Substitutions in an antibody Fv modelled against glucosamine 6-phosphate N-acetyltransferase

The target was glucosamine 6-phosphate N-acetyltransferase from Anaeramoeba flamelloides.

Target sequence: MEIELKWIDTEEPLFEQVKTHRWINLLQPLGMPFDYIEGPNDRHPNSFHLVALRDDKVVGSCSLISVEGSDRAKFYQMSVKKEFRGKGIGKKILLEVISTLKEKKKIKTKNKLFEKKINVLFCNGIQFAIRFYERLNFKKVGEMFVQGGYEHYKMEYDLNL

Starting Fv, numbered sequentially along each chain: VH: QVHLQQSGAELMKPGASVKISCKATGYTFTDYPMEWVKQRPGHGLEWLGEIFPGYDVIHYNEKFKGKATFTTDTSSNTAYMQLSSLTSEDSAVYYCSRWAGGSRQDYWGQGTSVTVSS VL: DIVMTQATPSIPVTPGESVSISCRSNKSLLYDDEYNFLYWFLQRPGQSPRLLIFRASKRASGVPDRFSGSGSGTAFTLRISRVEAADVGIYFCLQSFEYPRTFGAGTKLELK

Computed backbone of the complex, before any changes:
Amino acid sequence: MEIELKWIDTEEPLFEQVKTHRWINLLQPLGMPFDYIEGPNDRHPNSFHLVALRDDKVVGSCSLISVEGSDRAKFYQMSVKKEFRGKGIGKKILLEVISTLKEKKKIKTKNKLFEKKINVLFCNGIQFAIRFYERLNFKKVGEMFVQGGYEHYKMEYDLNL
Amino acid sequence: QVHLQQSGAELMKPGASVKISCKATGYTFTDYPMEWVKQRPGHGLEWLGEIFPGYDVIHYNEKFKGKATFTTDTSSNTAYMQLSSLTSEDSAVYYCSRWAGGSRQDYWGQGTSVTVSS
Amino acid sequence: DIVMTQATPSIPVTPGESVSISCRSNKSLLYDDEYNFLYWFLQRPGQSPRLLIFRASKRASGVPDRFSGSGSGTAFTLRISRVEAADVGIYFCLQSFEYPRTFGAGTKLELK
């Protein structure tokens, strides 16, 4: 089955499905209440959401925010539908983010446009995903920290190397 | 308009079971969890748990696990809560509610009074 | 489970006064230095609860700006400026930082 990748903003109806997807496939298994499905970053003018679709249903998502006043962008809320894990969808999503930023492509959604040079892509990687990011050439930065009851490392990708 | 309509008051005997309904209108029932809340006279609010319709995801407050059972019927947009092995401690008003998920607006049913008498 | 404490069970008020209601948790409700998962609800006599404040400080739809929430981490305050007769009822704080969600015991606002 083919997977379609699509950038959206929060004013598009599909974003409601992304929030439900996040809760069912990422947050609920980690023991987080439903209230975690949306944060202040989601609606920031500099934020964009990449969605993986199969048969018009969300099977994966990742959110991106460019940090104001810097050349850095953070991705967060990376998740793949449980039934579709191990099929390379997470890799496909993250490589699309990297390719878009590295090649300086415009990100265009229904209501927003992003065109800004980004030199560093980062996330706060939860412990069980660290090997996945390392295999995609992300590097650990700094010390382990605990967030939401789980160990994390900051993971960075240098888009110029 | 979003509306949550609960079933009427129940007068029950100890040891019986009761099933309370909560019919949702005005929104996509399967997009949000339904919360259940207990309030005894002179007591505060207790969160019983939640059910996410369409995905069969249920979170019970451990205190009420085995006492309360949540189900839904997505064809009628109705959430149900069954209370089993009733005792006087189960005498309360029970609310269904949708408030979680970052919405600036909450919705509550009118409450269902359950009275357990000898 | 996270214990939510509202130390004051009742506050008598006269319309026009300002009042503050305190809520404390035994564990920080602050996530990622941005999100305080603390809610305030009002239950007027004979009515279902109604959301006033979410994420510690944000007013729900239709809530007047004389209601304000503040605090972070383990200590939170609901302030009501110029109390009105319609503000009588029981005020509950709720944490939604982790399961199970837990309420404070409530603070009743009463007319003198």
């Amino acid at each position: 089955m083919e997977i379609e990748l699509k950038w959206i903003d929060t004013e598009e109806p599909l974003f409601e499905q992304v929030k439900t997807h996040r809760w069912i496939n990422l947050l609920q298994p980690l023991g987080m209440p439903f209230d975690y499905i949306e944060g202040p970053n989601d609606r920031h003018p500099n934020s964009f959401h990449l969605v993986a679709l199969r048969d018009d249903k969300v099977v994966g998502s990742c959110s991106l925010i460019s940090v104001e006043g810097s050349d850095r962008a953070k991705f967060y809320q990376m998740s793949v539908k449980k039934e579709f894990r191990g099929k390379g969808i997470g890799k496909k999503i993250l490589l699309e983010v990297i390719s878009t930023l590295k090649e300086k492509k415009k990100i265009k959604t229904k209501n927003k446009l992003f065109e800004k040079k980004i030199n560093v892509l980062f996330c706060n990687g939860i412990q069980f995903a660290i090997r996945f990011y390392e295999r995609l050439n992300f590097k650990k930065v700094g010390e382990m920290f605990v967030q939401g009851g789980y160990e994390h490392y900051k993971m960075e990708y240098d888009l110029n190397l | 308009q979003v509306h949550l309509q609960q079933s009427g008051a129940e007068l029950m005997k100890p040891g019986a079971s009761v099933k309370i309904s909560c019919k949702a209108t005005g929104y996509t029932f399967t997009d949000y969890p339904m919360e259940w809340v207990k309030q005894r006279p002179g007591h505060g609010l207790e969160w019983l748990g939640e059910i996410f319709p369409g995905y069969d995801v249920i979170h019970y407050n451990e205190k009420f696990k085995g006492k309360a059972t949540f189900t839904t019927d997505t064809s009628s947009n109705t959430a149900y809560m069954q209370l089993s092995s009733l005792t006087s401690e189960d005498s309360a008003v029970y609310y269904c509610s949708r408030w979680a998920g970052g919405s600036r607006q909450d919705y509550w049913g009118q409450g269902t009074s359950v009275t357990v008498s000898s | 489970d996270i214990v939510m404490t509202q130390a004051t069970p009742s506050i008598p008020v006269t319309p026009g006064e300002s009042v503050s209601i305190s809520c404390r948790s035994n564990k920080s409700l602050l996530y990622d230095d941005e999100y305080n998962f603390l809610y305030w609800f009002l239950q007027r006599p004979g009515q279902s609860p109604r959301l006033l404040i979410f994420r510690a400080s944000k007013r729900a739809s239709g809530v007047p700006d004389r209601f304000s929430g503040s605090g972070s981490g383990t200590a939170f305050t609901l302030r009501i400026s110029r109390v009105e007769a319609a503000d009588v009822g029981i005020y509950f704080c709720l944490q939604s930082f982790e399961y199970p969600r837990t309420f404070g015991a409530g603070t009743k606002l009463e007319l003198k």

All structures and binding effects are computed predictions that would need experimental confirmation.

1. Heavy-chain Y55D/V57L replaced CDR-H2 residues that lay against target Ile24 and Gln28, respectively. Relative to the starting template, predicted affinity was essentially neither raised nor lowered. Asp55 made no stable contact, while Leu57 reached target Trp23 as well as Gln28, so a loss and a gain may have cancelled. The template was retained.

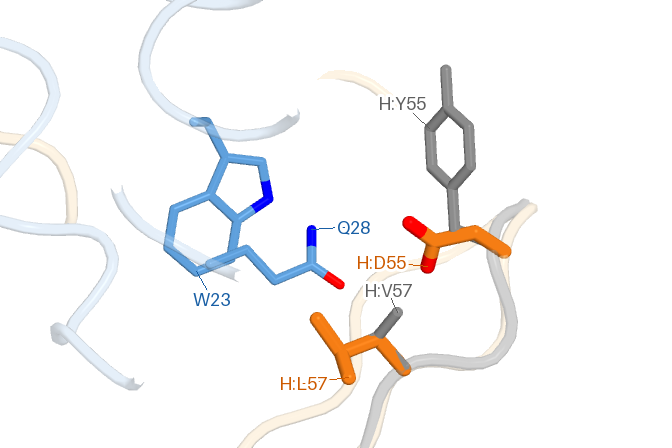
Heavy-chain Y55D/V57L with target Trp23 and Gln28, showing old side chains in gray, new ones in orange and target residues in blue. The close-ups each come from a single predicted structure, whose polar contacts are dashed; the text follows the consensus of the predictions, so the two can differ.

2. Heavy-chain D31F (CDR-H1) was combined with light-chain Y35I (CDR-L1). Asp31 had grazed target Thr20 and Phe34, and Tyr35 had rested on target Gly39 and Pro40. The pair was expected to strengthen the complex and became the template. Phe31 remained peripheral, Ile35 kept only the Pro40 contact, and light-chain Glu34 also settled against that proline. Nonpolar side chains may have suited these surfaces, but neither substitution could be credited alone.

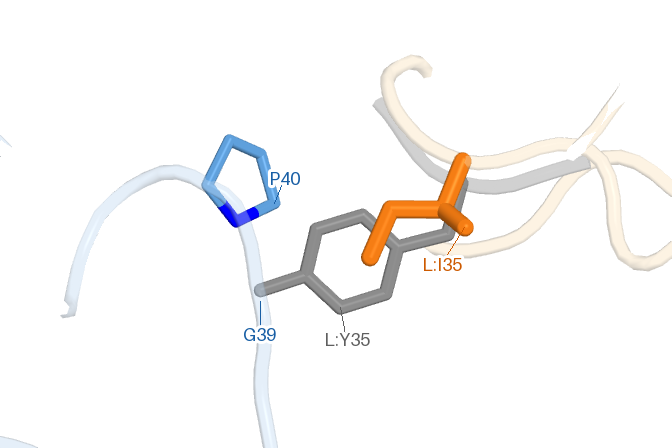
Light-chain Y35I with target Gly39 and Pro40.

3. Light-chain F97Q/Y99F altered CDR-L3, where the Phe97 backbone had hydrogen-bonded to target Tyr36 and Tyr99 had packed against target Pro33. This mutant was a predicted upgrade to binding and was carried forward. The Fv shifted, placing Gln97 against target Gly148 and Phe99 against target Gly31. Light-chain Ser96 lost its hydrogen bond to target Asp35, but heavy-chain Pro33 met target Trp23 and the light-chain Asp32 backbone bonded to target Lys74. The gain may have reflected this overall repositioning.

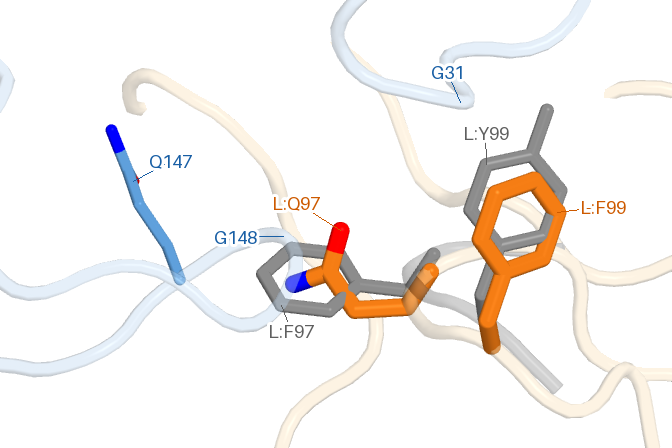
Light-chain F97Q/Y99F with target Gly31, Gln147 and Gly148.

4. Light-chain D32N neutralized a CDR-L1 aspartate that had formed a salt bridge with target Lys74 and hydrogen bonds to target Lys74, Asn124 and Gln147. For predicted binding, the substitution was very harmful, and it was discarded. Asn32 bonded only to Gln147, and the Fv moved. Because asparagine is nearly the same shape as aspartate, the missing charge was the likely cause.

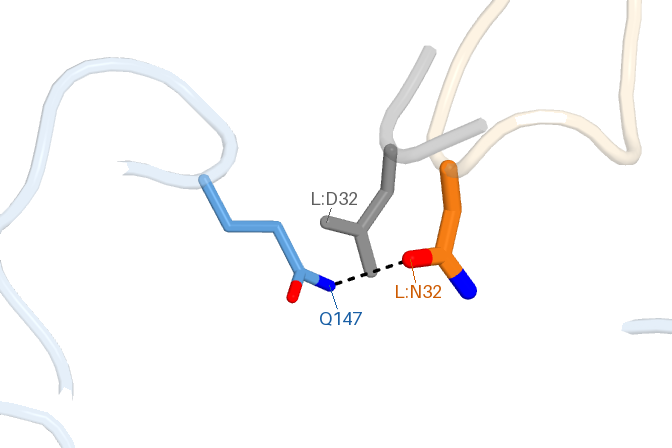
Light-chain D32N with target Gln147.

5. Light-chain Y39H/F54Y changed two neighbours of target Asp35: Tyr39 in CDR-L1 had packed against and hydrogen-bonded to it, whereas framework Phe54 had only brushed it. When introduced into the template, the pair severely impaired modelled binding and was dropped. Neither new residue held a contact, and light-chain Ser96 left target Pro33. Histidine may have been too short to replace tyrosine, although the added hydroxyl at position 54 could also have contributed.

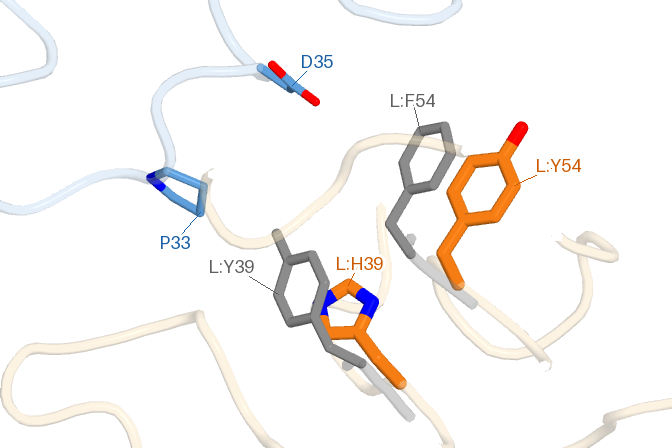
Light-chain Y39H/F54Y with target Pro33 and Asp35.

6. Heavy-chain F31L was paired with light-chain F54L. Phe31 now lay against target Phe34, and Phe54 was at the fringe of target Asp35. The pair tended to leave computed binding alone, and the template stood. Both leucines made only marginal contact with those same residues, suggesting that neither position required an aromatic ring.

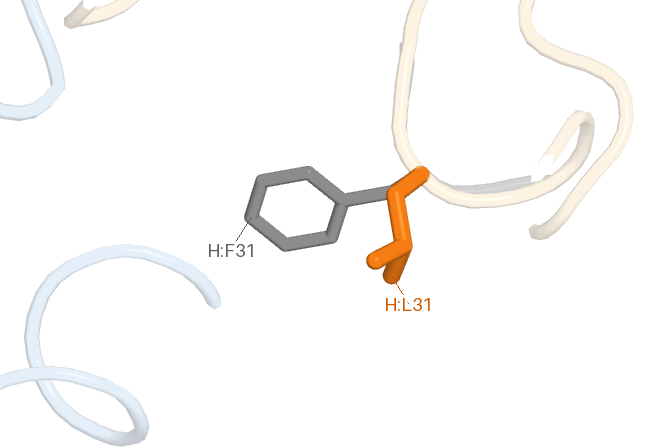
Heavy-chain F31L, with no target residue near enough to be drawn.

7. Heavy-chain A100G removed a methyl group from a CDR-H3 residue that had shared a backbone hydrogen bond with target Phe34. Predicted affinity stayed near that of the template, which was kept. Gly100 lost the bond and only skimmed target Asp35, so the alanine apparently contributed little.

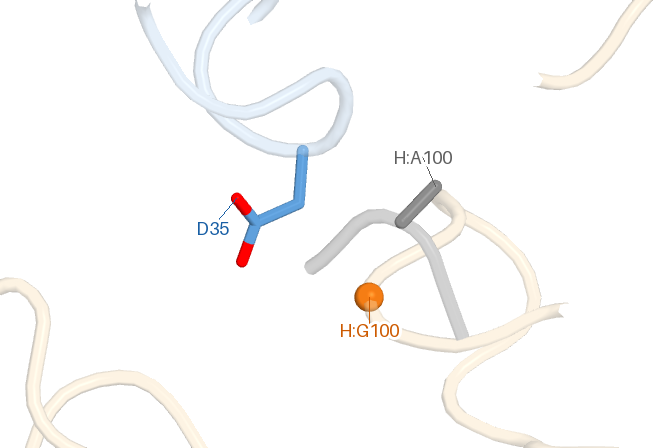
Heavy-chain A100G with target Asp35.

8. Heavy-chain A100R/G101R replaced the same alanine and the adjacent glycine, which had lightly touched target Phe34. The substitutions were expected to weaken the complex and were not adopted. Arg100 nevertheless formed a salt bridge with target Asp35, and Arg101 packed against target Phe34 and Ile37. These contacts did not explain the loss; confining and desolvating two long, charged side chains may have cost more than it returned.

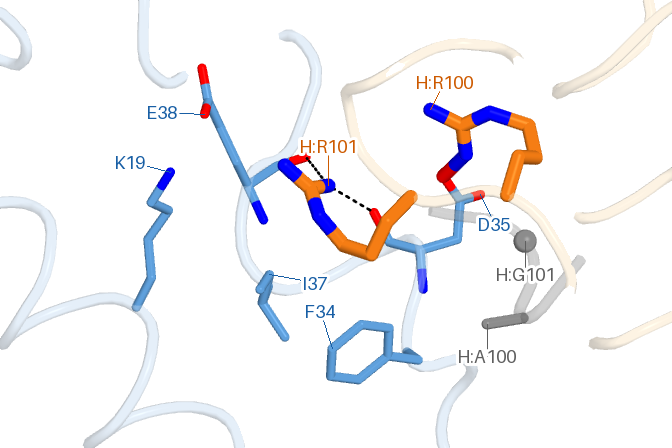
Heavy-chain A100R/G101R with target Lys19, Phe34, Asp35, Ile37 and Glu38.

9. Light-chain D32S/F54L removed the aspartate bound to target Lys74, Asn124 and Gln147, together with the phenylalanine bordering target Asp35. The mutant was a major predicted downgrade and was set aside. Ser32 retained only a hydrogen bond to Gln147, Leu54 made no lasting contact, and the Fv shifted. Since F54L had been tolerated in mutant 6, loss of the carboxylate was again the probable reason.

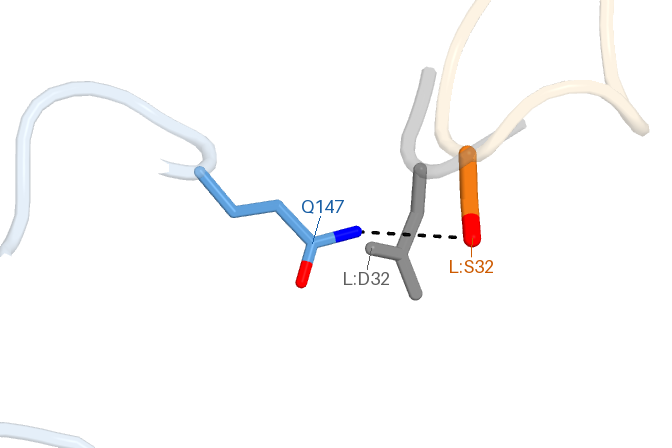
Light-chain D32S with target Gln147.

10. Light-chain S96V replaced a CDR-L3 serine resting on target Pro33. For modelled binding, it was inconsequential, and serine was retained. Val96 packed against the same proline, while light-chain Tyr39 lost its contacts with target Asp35. Either the nonpolar packing compensated, or the Tyr39 hydrogen bond was not essential by itself.

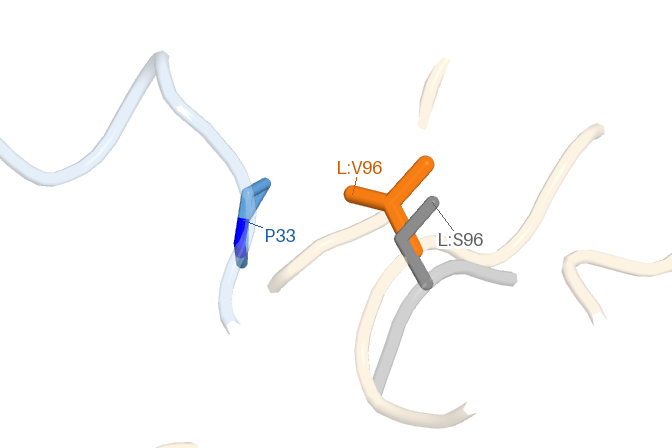
Light-chain S96V with target Pro33.

11. Heavy-chain F52Q (CDR-H2) was combined with light-chain L30R (CDR-L1). Phe52 had packed against target Trp23 and Gln28, and Leu30 had made slight contact with target Gln147. Together they greatly impaired predicted binding and were rejected. Gln52 hydrogen-bonded to Trp23 in place of packing, and Arg30 found no partner. Light-chain Asp32 and Glu34 also lost hydrogen bonds to the target. Lost aromatic packing, a disturbed CDR-L1 or both could have been responsible.

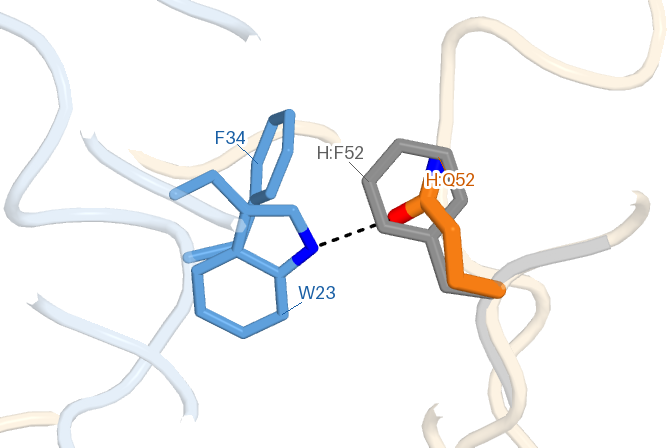
Heavy-chain F52Q with target Trp23 and Phe34.

12. Light-chain F37Y/F99I changed a CDR-L1 ring that had covered target Met32, Pro33 and Tyr36, and a CDR-L3 ring lying on target Gly31. The pair tended to worsen computed binding sharply, leaving the template in place. Ile99 still touched Gly31, but Tyr37 exchanged Met32 and Pro33 for target Asp35, and light-chain Glu34 lost hold of Tyr36. The hydroxyl may have drawn the ring off its nonpolar patch, though F99I was not tested separately.

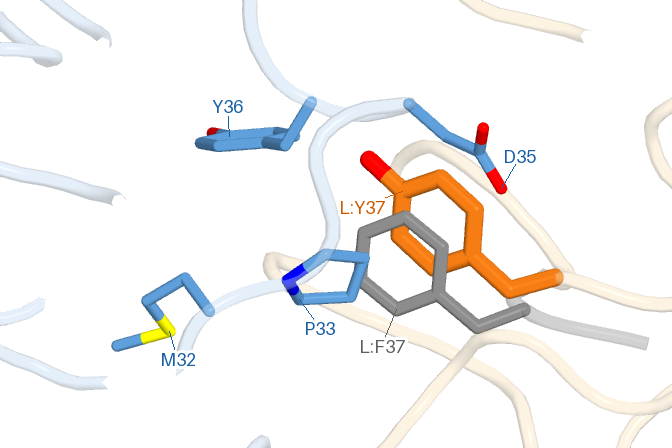
Light-chain F37Y with target Met32, Pro33, Asp35 and Tyr36.

13. Heavy-chain G101A added a methyl group to the CDR-H3 glycine at the edge of target Phe34. Predicted affinity was not appreciably raised or lowered, and glycine was kept. Ala101 packed against Phe34, so there seemed to be room for a small side chain but little reward.

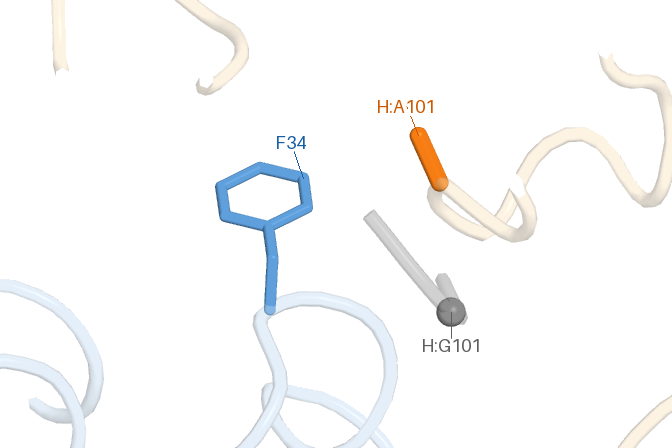
Heavy-chain G101A with target Phe34.

14. Heavy-chain V57N replaced a CDR-H2 valine that by now scarcely reached target Gln28. It was expected to strengthen the complex and gave the new template. Asn57 packed against Gln28, and heavy-chain Phe31 gained contact with target Thr20. An amide may have suited the polar glutamine better than valine did, although no hydrogen bond between them was seen.

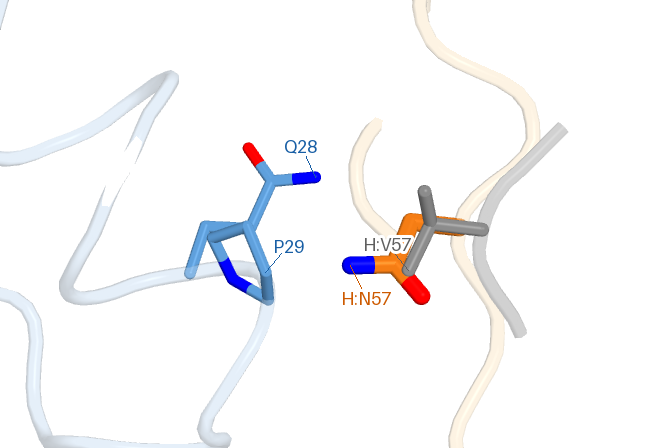
Heavy-chain V57N with target Gln28 and Pro29.

15. Light-chain I35L/F37L altered CDR-L1, where Ile35 had contacted target Tyr36 and Pro40, and Phe37 had contacted target Met32, Pro33 and Tyr36. The mutant was a steep predicted downgrade and was not kept. Leu35 preserved both contacts, but Leu37 held none, and heavy-chain Phe31 left target Thr20 and Trp23. A new salt bridge between light-chain Asp33 and target Lys74 did not compensate. Loss of the broad ring at position 37 was the likelier cause.

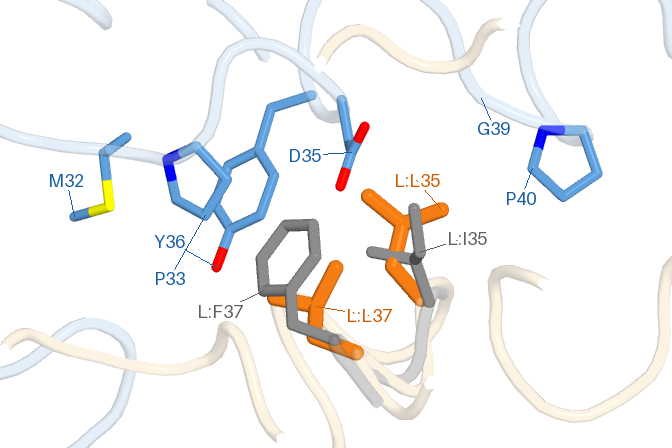
Light-chain I35L/F37L with target Met32, Pro33, Asp35, Tyr36, Gly39 and Pro40.

The best design was mutant 14, carrying heavy-chain D31F/V57N and light-chain Y35I/F97Q/Y99F. It had a confidently modelled interface and was predicted to bind far better than the starting Fv.

Final sequence: VH: QVHLQQSGAELMKPGASVKISCKATGYTFTFYPMEWVKQRPGHGLEWLGEIFPGYDNIHYNEKFKGKATFTTDTSSNTAYMQLSSLTSEDSAVYYCSRWAGGSRQDYWGQGTSVTVSS VL: DIVMTQATPSIPVTPGESVSISCRSNKSLLYDDEINFLYWFLQRPGQSPRLLIFRASKRASGVPDRFSGSGSGTAFTLRISRVEAADVGIYFCLQSQEFPRTFGAGTKLELK

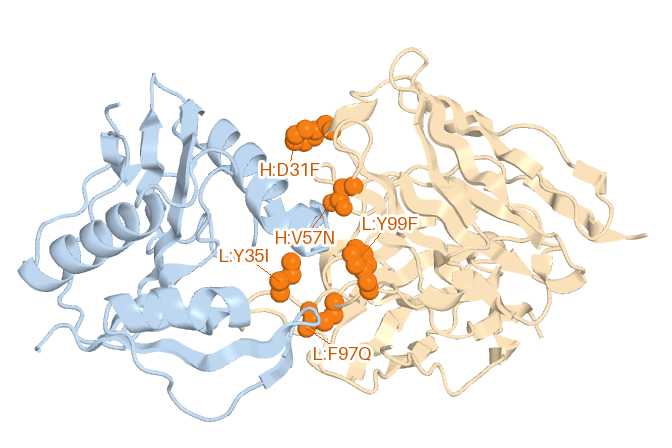
The final complex, with the target in pale blue, the Fv in pale orange and side chains that differ from the start as orange spheres.

Overall, the predictions favored a carboxylate at light-chain position 32, paired with target Lys74, and phenylalanine at light-chain position 37, over target Met32, Pro33 and Tyr36. They also favored keeping light-chain Tyr39 beside target Asp35 and heavy-chain Phe52 against target Trp23, although these two, like Phe37, were changed only in double mutants. Predicted gains came from asparagine at heavy-chain position 57, facing target Gln28, and from two pairs: heavy-chain Phe31 with light-chain Ile35, and light-chain Gln97 with Phe99, which lay on target glycines. Heavy-chain positions 100 and 101 tolerated glycine or alanine. The predictions argued against neutralizing light-chain Asp32, shrinking or hydroxylating light-chain Phe37, and placing arginines at both of those CDR-H3 positions.